Student: The target is the ACT domain-containing protein from Tateyamaria, and this sequence may be one domain of it: MTVKDTHLMIAGMTPVLTEGTWVYCCETDLAKAAGLVPKAFSVMREAEGVTLILPQAVAAEQGYDTTLTMRLITLNVFSDLEGVGLTAAVAGALTEVDISCNVVAAYHHDHIFVPQEDAERAMEALVSAQAKASKV
The binder is a 70-residue minibinder, and it starts out as: SMDRMAVIVTYKGEFYVLYIAVEPNKNGEYEVAAKYLYEDEDGDFYVGRNEIEDDAFIQELADAYIEQNQ

Folding the sequences together gives this model.
């Protein structure tokens, strides 16, 4: 079934599941890590090296371990509503269904990575939490 | 790039979840799937197991969602 109305795209607190799979990688060669930045969803410096969240295909090309594949869920919320309450609610919802929640906070949105096999259950848990919060 | 957003719609006293493509397909249309959203006695919600297969009904739900979010 398809719908032609562009107004289906609304702003609000909605989880968005992105197509494709991602992998957390660690790179200790700073020059190599710098070259990968344009392809990474997220880059973080740690004592052990540079963490790069890469598309699975890119990670495979570079020879990284790709056995734990992730799906990306982005939370669409207005900045005025985001506080610690949102993060706690999201982590709690995923904990209730025993799903690992890997939050990446960013300038505009919180993003969540979950194991690929858990993505559909994660989306359902977030919908359930959103529905409960919205009822009152 | 974002593929599907999950939104909640109320229609004729019942709750539903719509999974809406964030980008249109090649025909300029947004793909939509729907499931029932059940409420238990404690006010907790759970998503139904099966997708709704009635395309006309899915269209009614999508129209209700648009109207509710104008």
């Amino acid at each position: 079934m398809t719908v032609k109305d562009t107004h289906l795209m609304i702003a609000g607190m909605t989880p968005v599941l992105t197509e494709g799979t991602w992998v957390y990688c660690c790179e200790t060669d700073l020059a190599k890590a710098a070259g990968l930045v344009p392809k990474a969803f997220s880059v973080m410096r740690e004592a052990e090296g540079v963490t790069l969240i890469l598309p699975q295909a890119v990670a495979a090309e570079q020879g990284y371990d790709t056995t734990l594949t992730m799906r990306l869920i982005t939370l669409n919320v207005f900045s005025d509503l985001e506080g610690v309450g949102l993060t706690a609610a999201v982590a709690g919802a995923l904990t209730e269904v025993d799903i690992s929640c890997n939050v990446v906070a960013a300038y505009h949105h919180d993003h969540i990575f979950v194991p690929q096999e858990d993505a559909e259950r994660a989306m359902e848990a977030l919908v359930s939490a959103q529905a409960k919060a919205s009822k009152v | 790039s974002m593929d599907r957003m999950a939104v909640i719609v109320t229609y004729k006293g019942e709750f539903y979840v719509l999974y809406i493509a964030v980008e249109p397909n090649k025909n300029g249309e947004y793909e939509v799937a729907a499931k029932y959203l059940y409420e238990d006695e404690d006010g907790d919600f759970y998503v139904g197991r099966n997708e709704i297969e009635d395309d006309a009904f899915i269209q009614e739900l999508a129209d209700a969602y648009i109207e509710q979010n104008q």
How does that starting design sit on the target?

Tutor: Keep in mind first that every structure and every binding result we discuss is computed; none is measured. In the model, the binder's first strand lies along the target's strand at Pro15 to Leu17, with backbone hydrogen bonds from Arg4 to target Leu17 and from Ala6 to target Pro15. Binder residues 29 to 32 and the helix near the binder's C-terminus hold the target's first few residues. The other strands face the target's C-terminal helix: binder Lys35 forms salt bridges with target Glu120 and Glu124, Asp44 forms one with target Lys132, and Phe45 lies against target Ser128, Ala131 and Lys132. That is our first baseline.

Student: The first round combines p.Tyr30Glu + p.Phe45Glu + p.Ile66Phe, in a loop, the fourth strand and the helix. Is this variant likely to gain or lose affinity?

Tutor: Likely to lose affinity, according to the prediction, so the baseline stays. Before the change, Tyr30 bonds through its backbone to target Val3 and touches target Asp5, Thr6 and Met9. Phe45 covers the target helix, and Ile66 rests on target Asp5, His7 and Leu8. Afterwards the model doesn't settle on a placement it trusts, so the new contacts can't be read. Losing the aromatic ring at 45 may matter, but three mutations arrive together and none can be singled out.

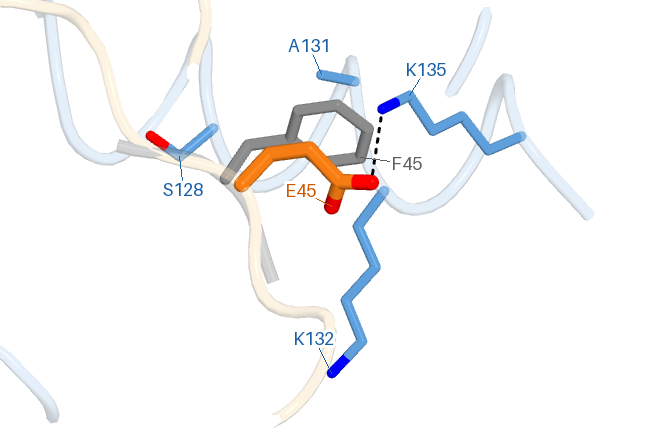
Close-up of p.Phe45Glu, with the old side chain in gray, the new one in orange and target residues Ser128, Ala131, Lys132 and Lys135 in blue. Here and below, any dashes link polar atoms that lie close in one sampled model; only those that persist from model to model count as bonds in the text.

Student: Next is p.Met5Phe + p.Val7His, both on the first strand. What does that do to the strength of the complex?

Tutor: It weakens it, in the model, and the baseline is unchanged. Met5 touches target Met9 and Val16; Phe5 keeps only Val16. His7 still rests on target Thr14, as Val7 does. Farther away, binder Glu31 loses target Thr2 and Leu37 loses target Val127. A looser overall fit is a reasonable guess, though the contacts don't show which mutation is behind it.

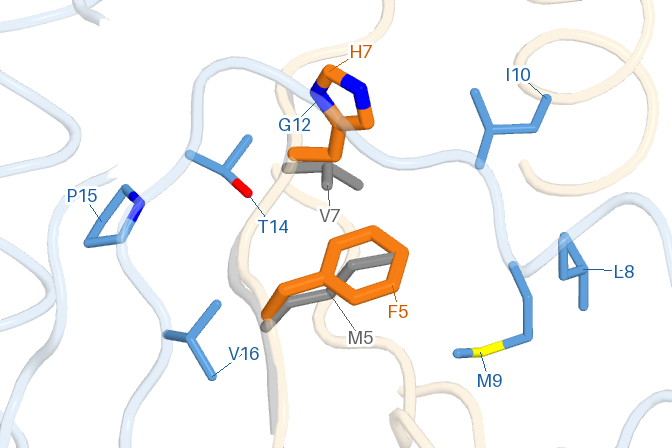
Close-up of p.Met5Phe + p.Val7His, with target residues Leu8, Met9, Ile10, Gly12, Thr14, Pro15 and Val16 drawn.

Student: Position 5 again, now with the fourth strand: p.Met5Glu + p.Val47Ile. Does this variant lose affinity for the target?

Tutor: Yes, a loss of affinity is predicted, and the baseline holds. Glu5 gives up target Met9 but gains hydrogen bonds to target Thr14 and Asn76 while still touching Val16. Ile47 keeps Val47's contacts with target Glu124 and Val127. Elsewhere, binder Lys35 loses its salt bridge with target Glu120, and Leu37 loses Val127. The missing charge pair may outweigh the new hydrogen bonds, but the two mutations aren't separated.

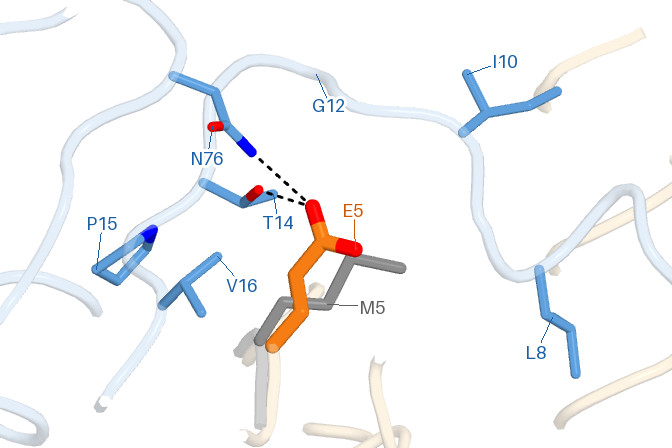
Close-up of p.Met5Glu, with target residues Leu8, Ile10, Gly12, Thr14, Pro15, Val16 and Asn76 drawn.

Student: Now p.Ser1Gln + p.Tyr19Leu + p.Glu39Asn, at the N-terminus, the second strand and the third. Does this weaken binding?

Tutor: Yes, the prediction says it does, so we keep the baseline. Ser1 has no lasting contact, whereas Gln1 rests on target Glu19. Tyr19 only grazes target Glu124, and Leu19 loses even that. Position 39 touches nothing either way. Binder Met5 also loses target Met9, and Leu37 loses Val127. These are small shifts, and they don't really explain the result.

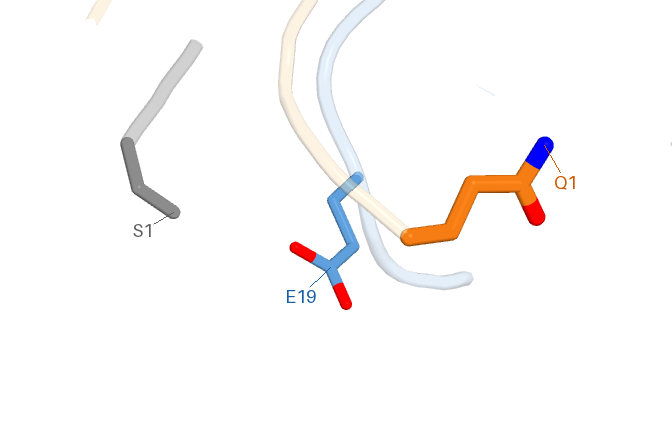
Close-up of p.Ser1Gln, the old binder laid onto the new pose, with target residue Glu19 drawn.

Student: Then p.Asp44Ile + p.Phe45Met, neighbors on the fourth strand. Do they damage binding to the target?

Tutor: They do; binding suffers in the model, and the baseline remains. Asp44 is the salt-bridge partner of target Lys132, and Phe45 lies over Ser128, Ala131 and Lys132 while its backbone bonds to Ser128. With both changed, the predicted placement is too uncertain to read. One likely factor is that uncharged Ile can't replace Asp opposite a lysine, though Phe45 changes in the same round.

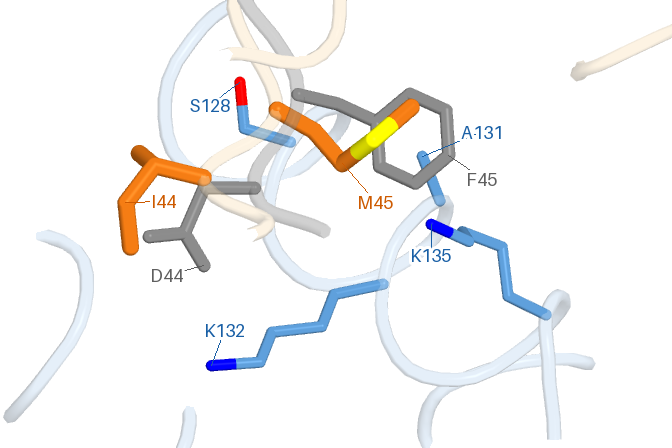
Close-up of p.Phe45Met + p.Asp44Ile, with target residues Ser128, Ala131, Lys132 and Lys135 drawn.

Student: The next set is p.Tyr30Leu + p.Gly43Glu + p.Phe45Ser, one in the loop and two on the fourth strand. Might this variant be expected to bind more poorly?

Tutor: Yes, poorer binding is expected, and the baseline doesn't move. Leu30 has none of Tyr30's contacts. Glu43 doesn't hold on to target Lys132, which Gly43 only brushes. Ser45 is left with a faint touch on Ser128 and Lys132. The whole pose shifts: binder Arg4 picks up a salt bridge with target Glu120, and the backbones of Asp44 and Tyr46 bond to Lys132 and Ser128, while Met5, Ile20 and Glu29 each lose a contact. Small, polar Ser probably can't cover what Phe covers, but that is only one of three changes.

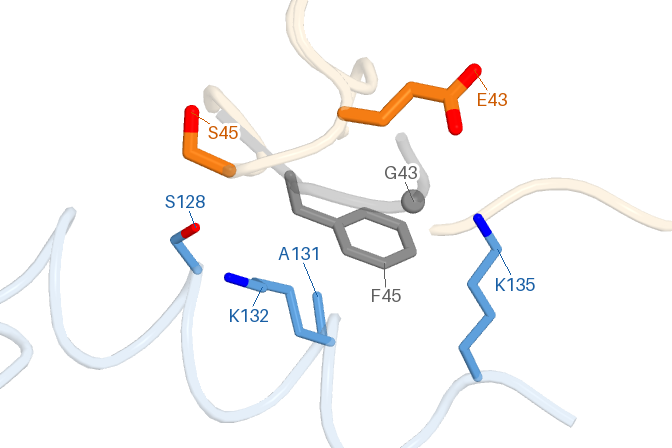
Close-up of p.Phe45Ser + p.Gly43Glu, with target residues Ser128, Ala131, Lys132 and Lys135 drawn.

Student: What about p.Val22Met + p.Phe45Val, in a loop and on the fourth strand? Likely to gain or lose affinity?

Tutor: Likely to lose affinity, as modelled; the baseline stands. Met22 keeps target Met9 and adds Val16. Val45 keeps the backbone bond to Ser128 and still touches Ala131 and Lys132, but no longer rests on Ser128. Nearby, Asp44 loses its packing against Lys132, and Leu37 loses Val127. Val is hydrophobic but smaller than Phe, and has no ring, which may be why it falls short. Position 22 changes too, so that stays a guess.

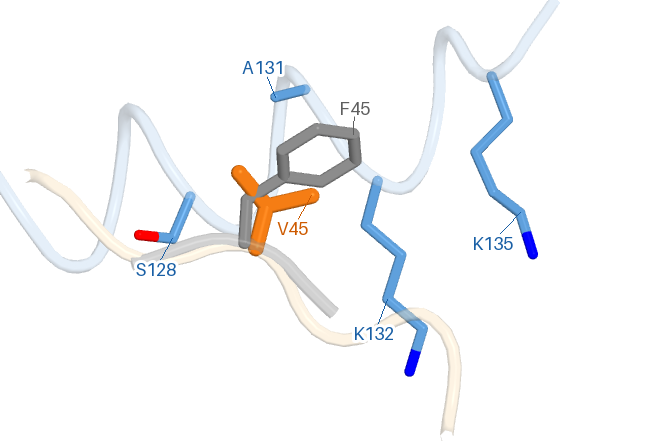
Close-up of p.Phe45Val, with target residues Ser128, Ala131, Lys132 and Lys135 drawn.

Student: A single mutation this time, p.Val32Ala on the third strand. What does it do to the strength of the complex?

Tutor: It strengthens it, by prediction, and becomes the new baseline. The contacts point the other way. Val32 pairs backbone to backbone with target Met1 and rests on Val3, while Ala32 has no steady contact. Binder Met5 also loses Met9 and Val16, and Tyr30 loses Met9. Nothing in the contacts explains the gain, so it is best left unexplained.

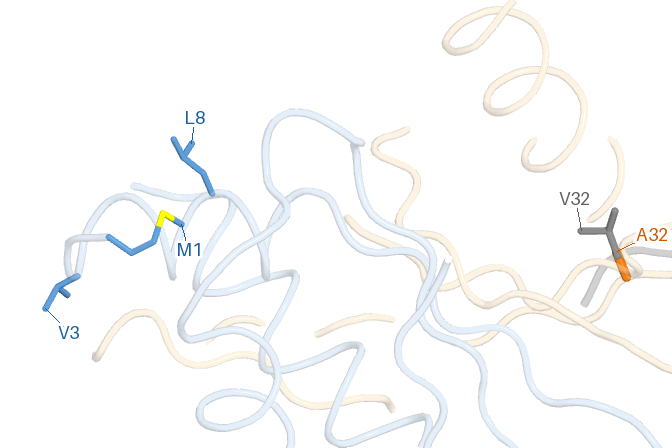
Close-up of p.Val32Ala, with target residues Met1, Val3 and Leu8 drawn.

Student: With Ala32 in place, the next round is p.Asp3Ser + p.Arg4His, at the start of the first strand. Does the variant lose affinity?

Tutor: No, it is predicted to gain affinity, and both mutations are carried forward. Asp3 touches target Thr18 and its side chain bonds to the backbone of Glu19, but its negative charge sits close to Glu19's own. Ser3 keeps both contacts without that charge. His4 keeps the backbone pairing with target Leu17 and now also rests on it. Relief from the like charges is a plausible reason, though His4 may contribute as well.

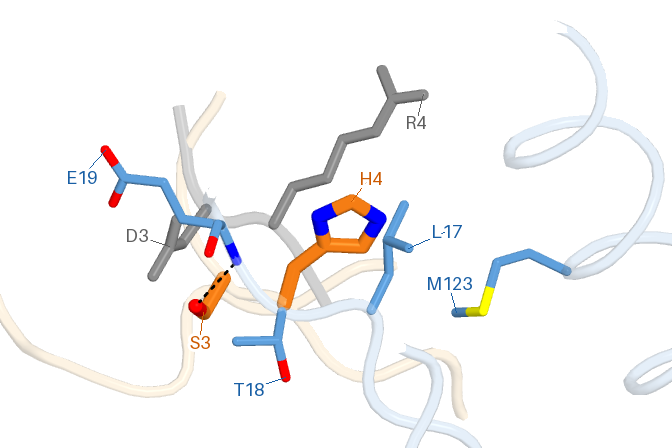
Close-up of p.Arg4His + p.Asp3Ser, with target residues Leu17, Thr18, Glu19 and Met123 drawn.

Student: On that baseline comes p.Pro24Phe + p.Tyr30Pro + p.Asp44Gly, two loop positions and one on the fourth strand. Does it weaken binding?

Tutor: Yes, and by a large margin in the prediction, so the baseline is kept. Pro24 touches nothing beforehand, and Tyr30 only grazes target Val3 in this baseline. Asp44 is the substantial contact, with its salt bridge to Lys132. The variant gets no placement the model trusts. Gly has no side chain to offer that lysine, which may be part of the loss, but the three changes can't be untangled.

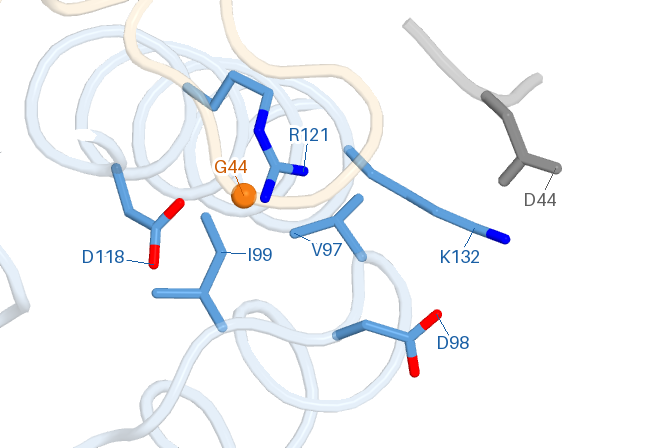
Close-up of p.Asp44Gly, the variant laid onto the earlier design's pose, with target residues Val97, Asp98, Ile99, Asp118, Arg121 and Lys132 drawn.

Student: Now p.Ile8Val alone, at the end of the first strand. Does it damage binding to the target?

Tutor: It doesn't; predicted binding is about the same, and the baseline stays with Ile8. Ile touches target Val127, Gln130 and Ala131, and Val keeps the last two. Both side chains are hydrophobic and close in size, which probably explains why so little changes.

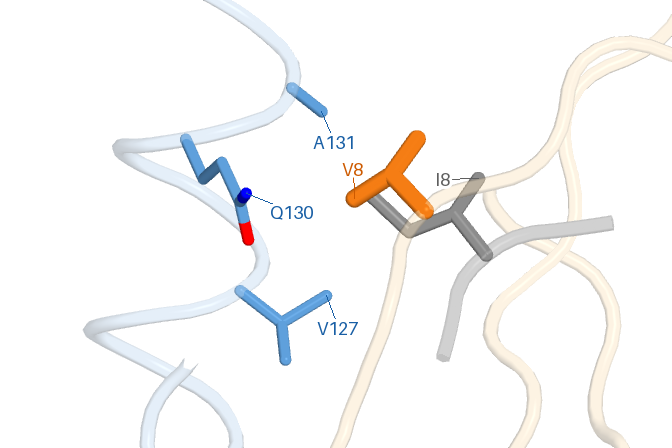
Close-up of p.Ile8Val, with target residues Val127, Gln130 and Ala131 drawn.

Student: Then p.Ala6Val + p.Glu39Gln + p.Ile66Phe, on the first strand, the third strand and the helix. Should it bind more poorly?

Tutor: Yes, much poorer binding is expected, and the baseline is unchanged. Oddly, the contacts look healthy. Val6 keeps the backbone pairing with target Pro15 and adds Met123 and Val127, and binder Val22 gains Val16. Position 39 touches nothing before or after, and Phe66 loses only Ile66's faint touches on Asp5 and His7. The contacts don't account for so large a drop, and no single mutation can be blamed.

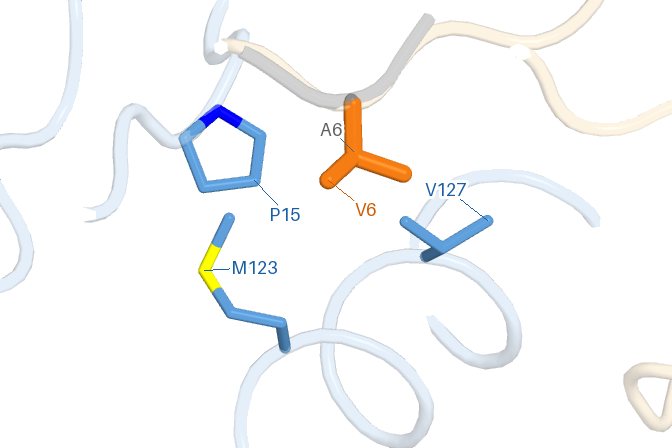
Close-up of p.Ala6Val, with target residues Pro15, Met123 and Val127 drawn.

Student: Next, p.Phe15Trp by itself on the second strand. Likely to gain or lose affinity?

Tutor: Likely neither; predicted affinity roughly holds, and the baseline keeps Phe15. Phe15 has no steady contact with the target, whereas Trp15 reaches Lys135, and binder Leu37 gains Val127. The larger aromatic finds something to touch, but apparently not enough to register.

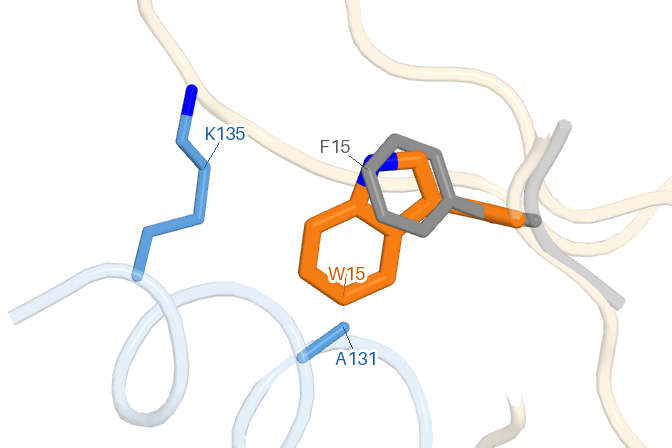
Close-up of p.Phe15Trp, with target residues Ala131 and Lys135 drawn.

Student: The same Trp returns in p.Met5Glu + p.Phe15Trp + p.Ala32Val, which also puts Val back at 32. What does this do to the strength of the complex?

Tutor: It strengthens it, according to the model, and all three mutations enter the baseline. Met5 here touches target Leu8 and Thr14. Glu5 trades Leu8 for Val16, keeps Thr14, and hydrogen-bonds to Thr14 and Asn76. Trp15 rests on Ala131 and Lys135. Val32 recovers its backbone pairing with Met1 and its contact with Val3, and Leu37 gains Val127. Glu5's polar contacts may help, yet the same residue sits in a losing pair earlier. Since Trp15 alone changes little, the gain seems to need the others or the combination.

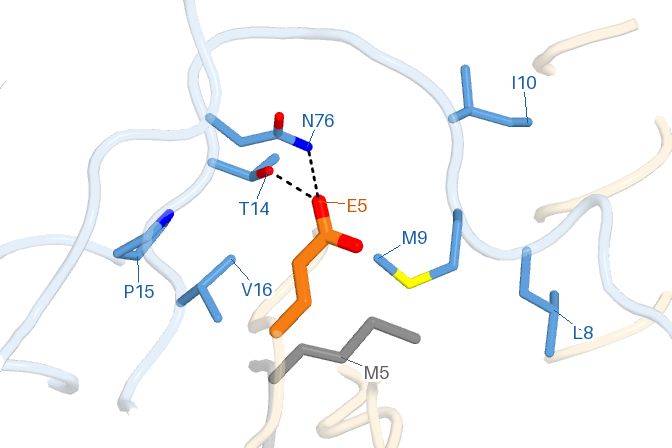
Close-up of p.Met5Glu, with target residues Leu8, Met9, Ile10, Thr14, Pro15, Val16 and Asn76 drawn.

Student: From there, p.Tyr30Glu alone in the loop. Does the variant lose affinity?

Tutor: No, affinity is predicted to be preserved, with no clear change, so Tyr30 stays in the baseline. Tyr30 pairs through its backbone with target Val3 and touches Thr6; Glu30 has no steady contact. Losing both at so little cost suggests that this position carries little of the predicted binding.

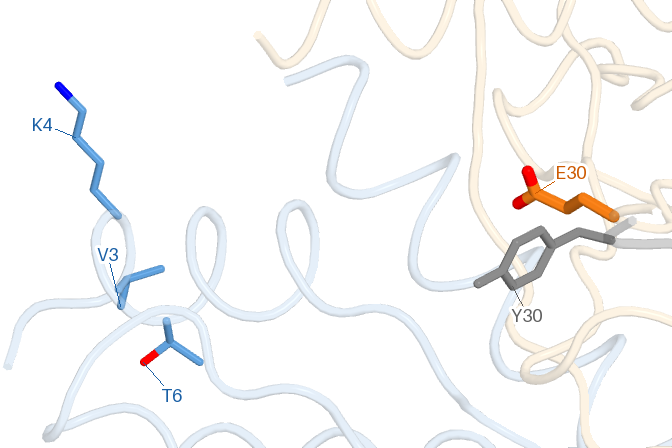
Close-up of p.Tyr30Glu, with target residues Val3, Lys4 and Thr6 drawn.

Student: And p.Ala6Glu + p.Glu29Asp, on the first strand and in a loop. Does it weaken binding?

Tutor: Yes, severely, in the prediction, and the baseline is kept. Ala6 pairs with target Pro15 and rests on it, while Glu29 hydrogen-bonds to Thr2 and touches Lys4. The variant has no trustworthy placement. Glu is far bulkier than Ala and charged, a poor match for a spot tight against a proline, though the change at 29 may share the blame.

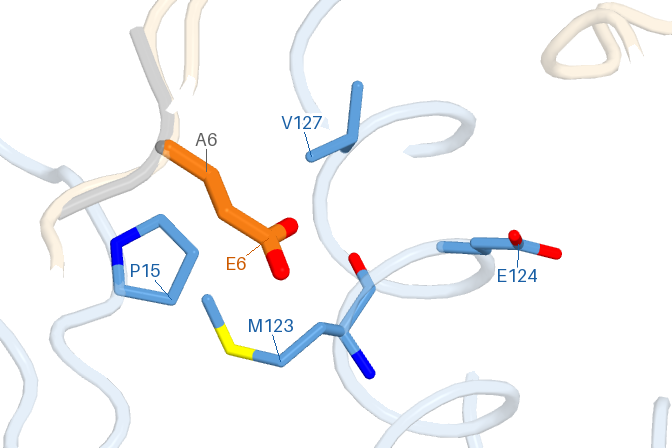
Close-up of p.Ala6Glu, the variant laid onto the earlier design's pose, with target residues Pro15, Met123, Glu124 and Val127 drawn.

Student: If that is the last round, which design comes out best?

Tutor: The baseline from the round with Glu5, Trp15 and Val32, which also carries Ser3 and His4. It is predicted to bind far better than the start, with a confident interface, although whether it really binds is unknown. Its sequence is: SMSHEAVIVTYKGEWYVLYIAVEPNKNGEYEVAAKYLYEDEDGDFYVGRNEIEDDAFIQELADAYIEQNQ

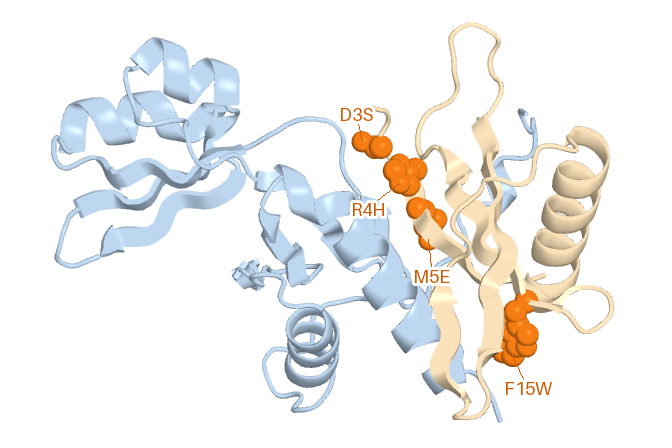
The whole final complex, with the target in pale blue, the binder in pale orange and the side chains that differ from the start as orange spheres.

Student: So what does this target want from a binder?

Tutor: The predictions favor a first strand paired with target Pro15 to Leu17. Position 3 suits a small, polar, uncharged residue near Glu19, and His works at 4, though those two are tested only together. Position 6 is best left as Ala, since both rounds that enlarge it fare far worse, always with other changes alongside. Position 8 wants a hydrophobic residue, Ile or Val. Glu at 5 can reach Thr14 and Asn76, but its benefit depends on the company it keeps.

Against the C-terminal helix, keep Phe at 45: Glu, Met, Ser and Val all appear in losing rounds, though never alone. Keep Asp at 44 facing Lys132, as both rounds that remove its charge lose. Lys35, facing Glu120 and Glu124, looks valuable by its charge but is never itself changed. Leu37 and Val47 supply hydrophobic contact with Val127, and Trp at 15 is tolerated.

Around the target's N-terminus, position 30 is forgiving, at least toward Glu in the final design. Position 32 is unsettled, since Ala helps early and Val returns in a winning set. Above all, avoid placing negative charge beside Glu19, removing it beside Lys132, or crowding Pro15. And remember that more contacts don't always mean a better prediction.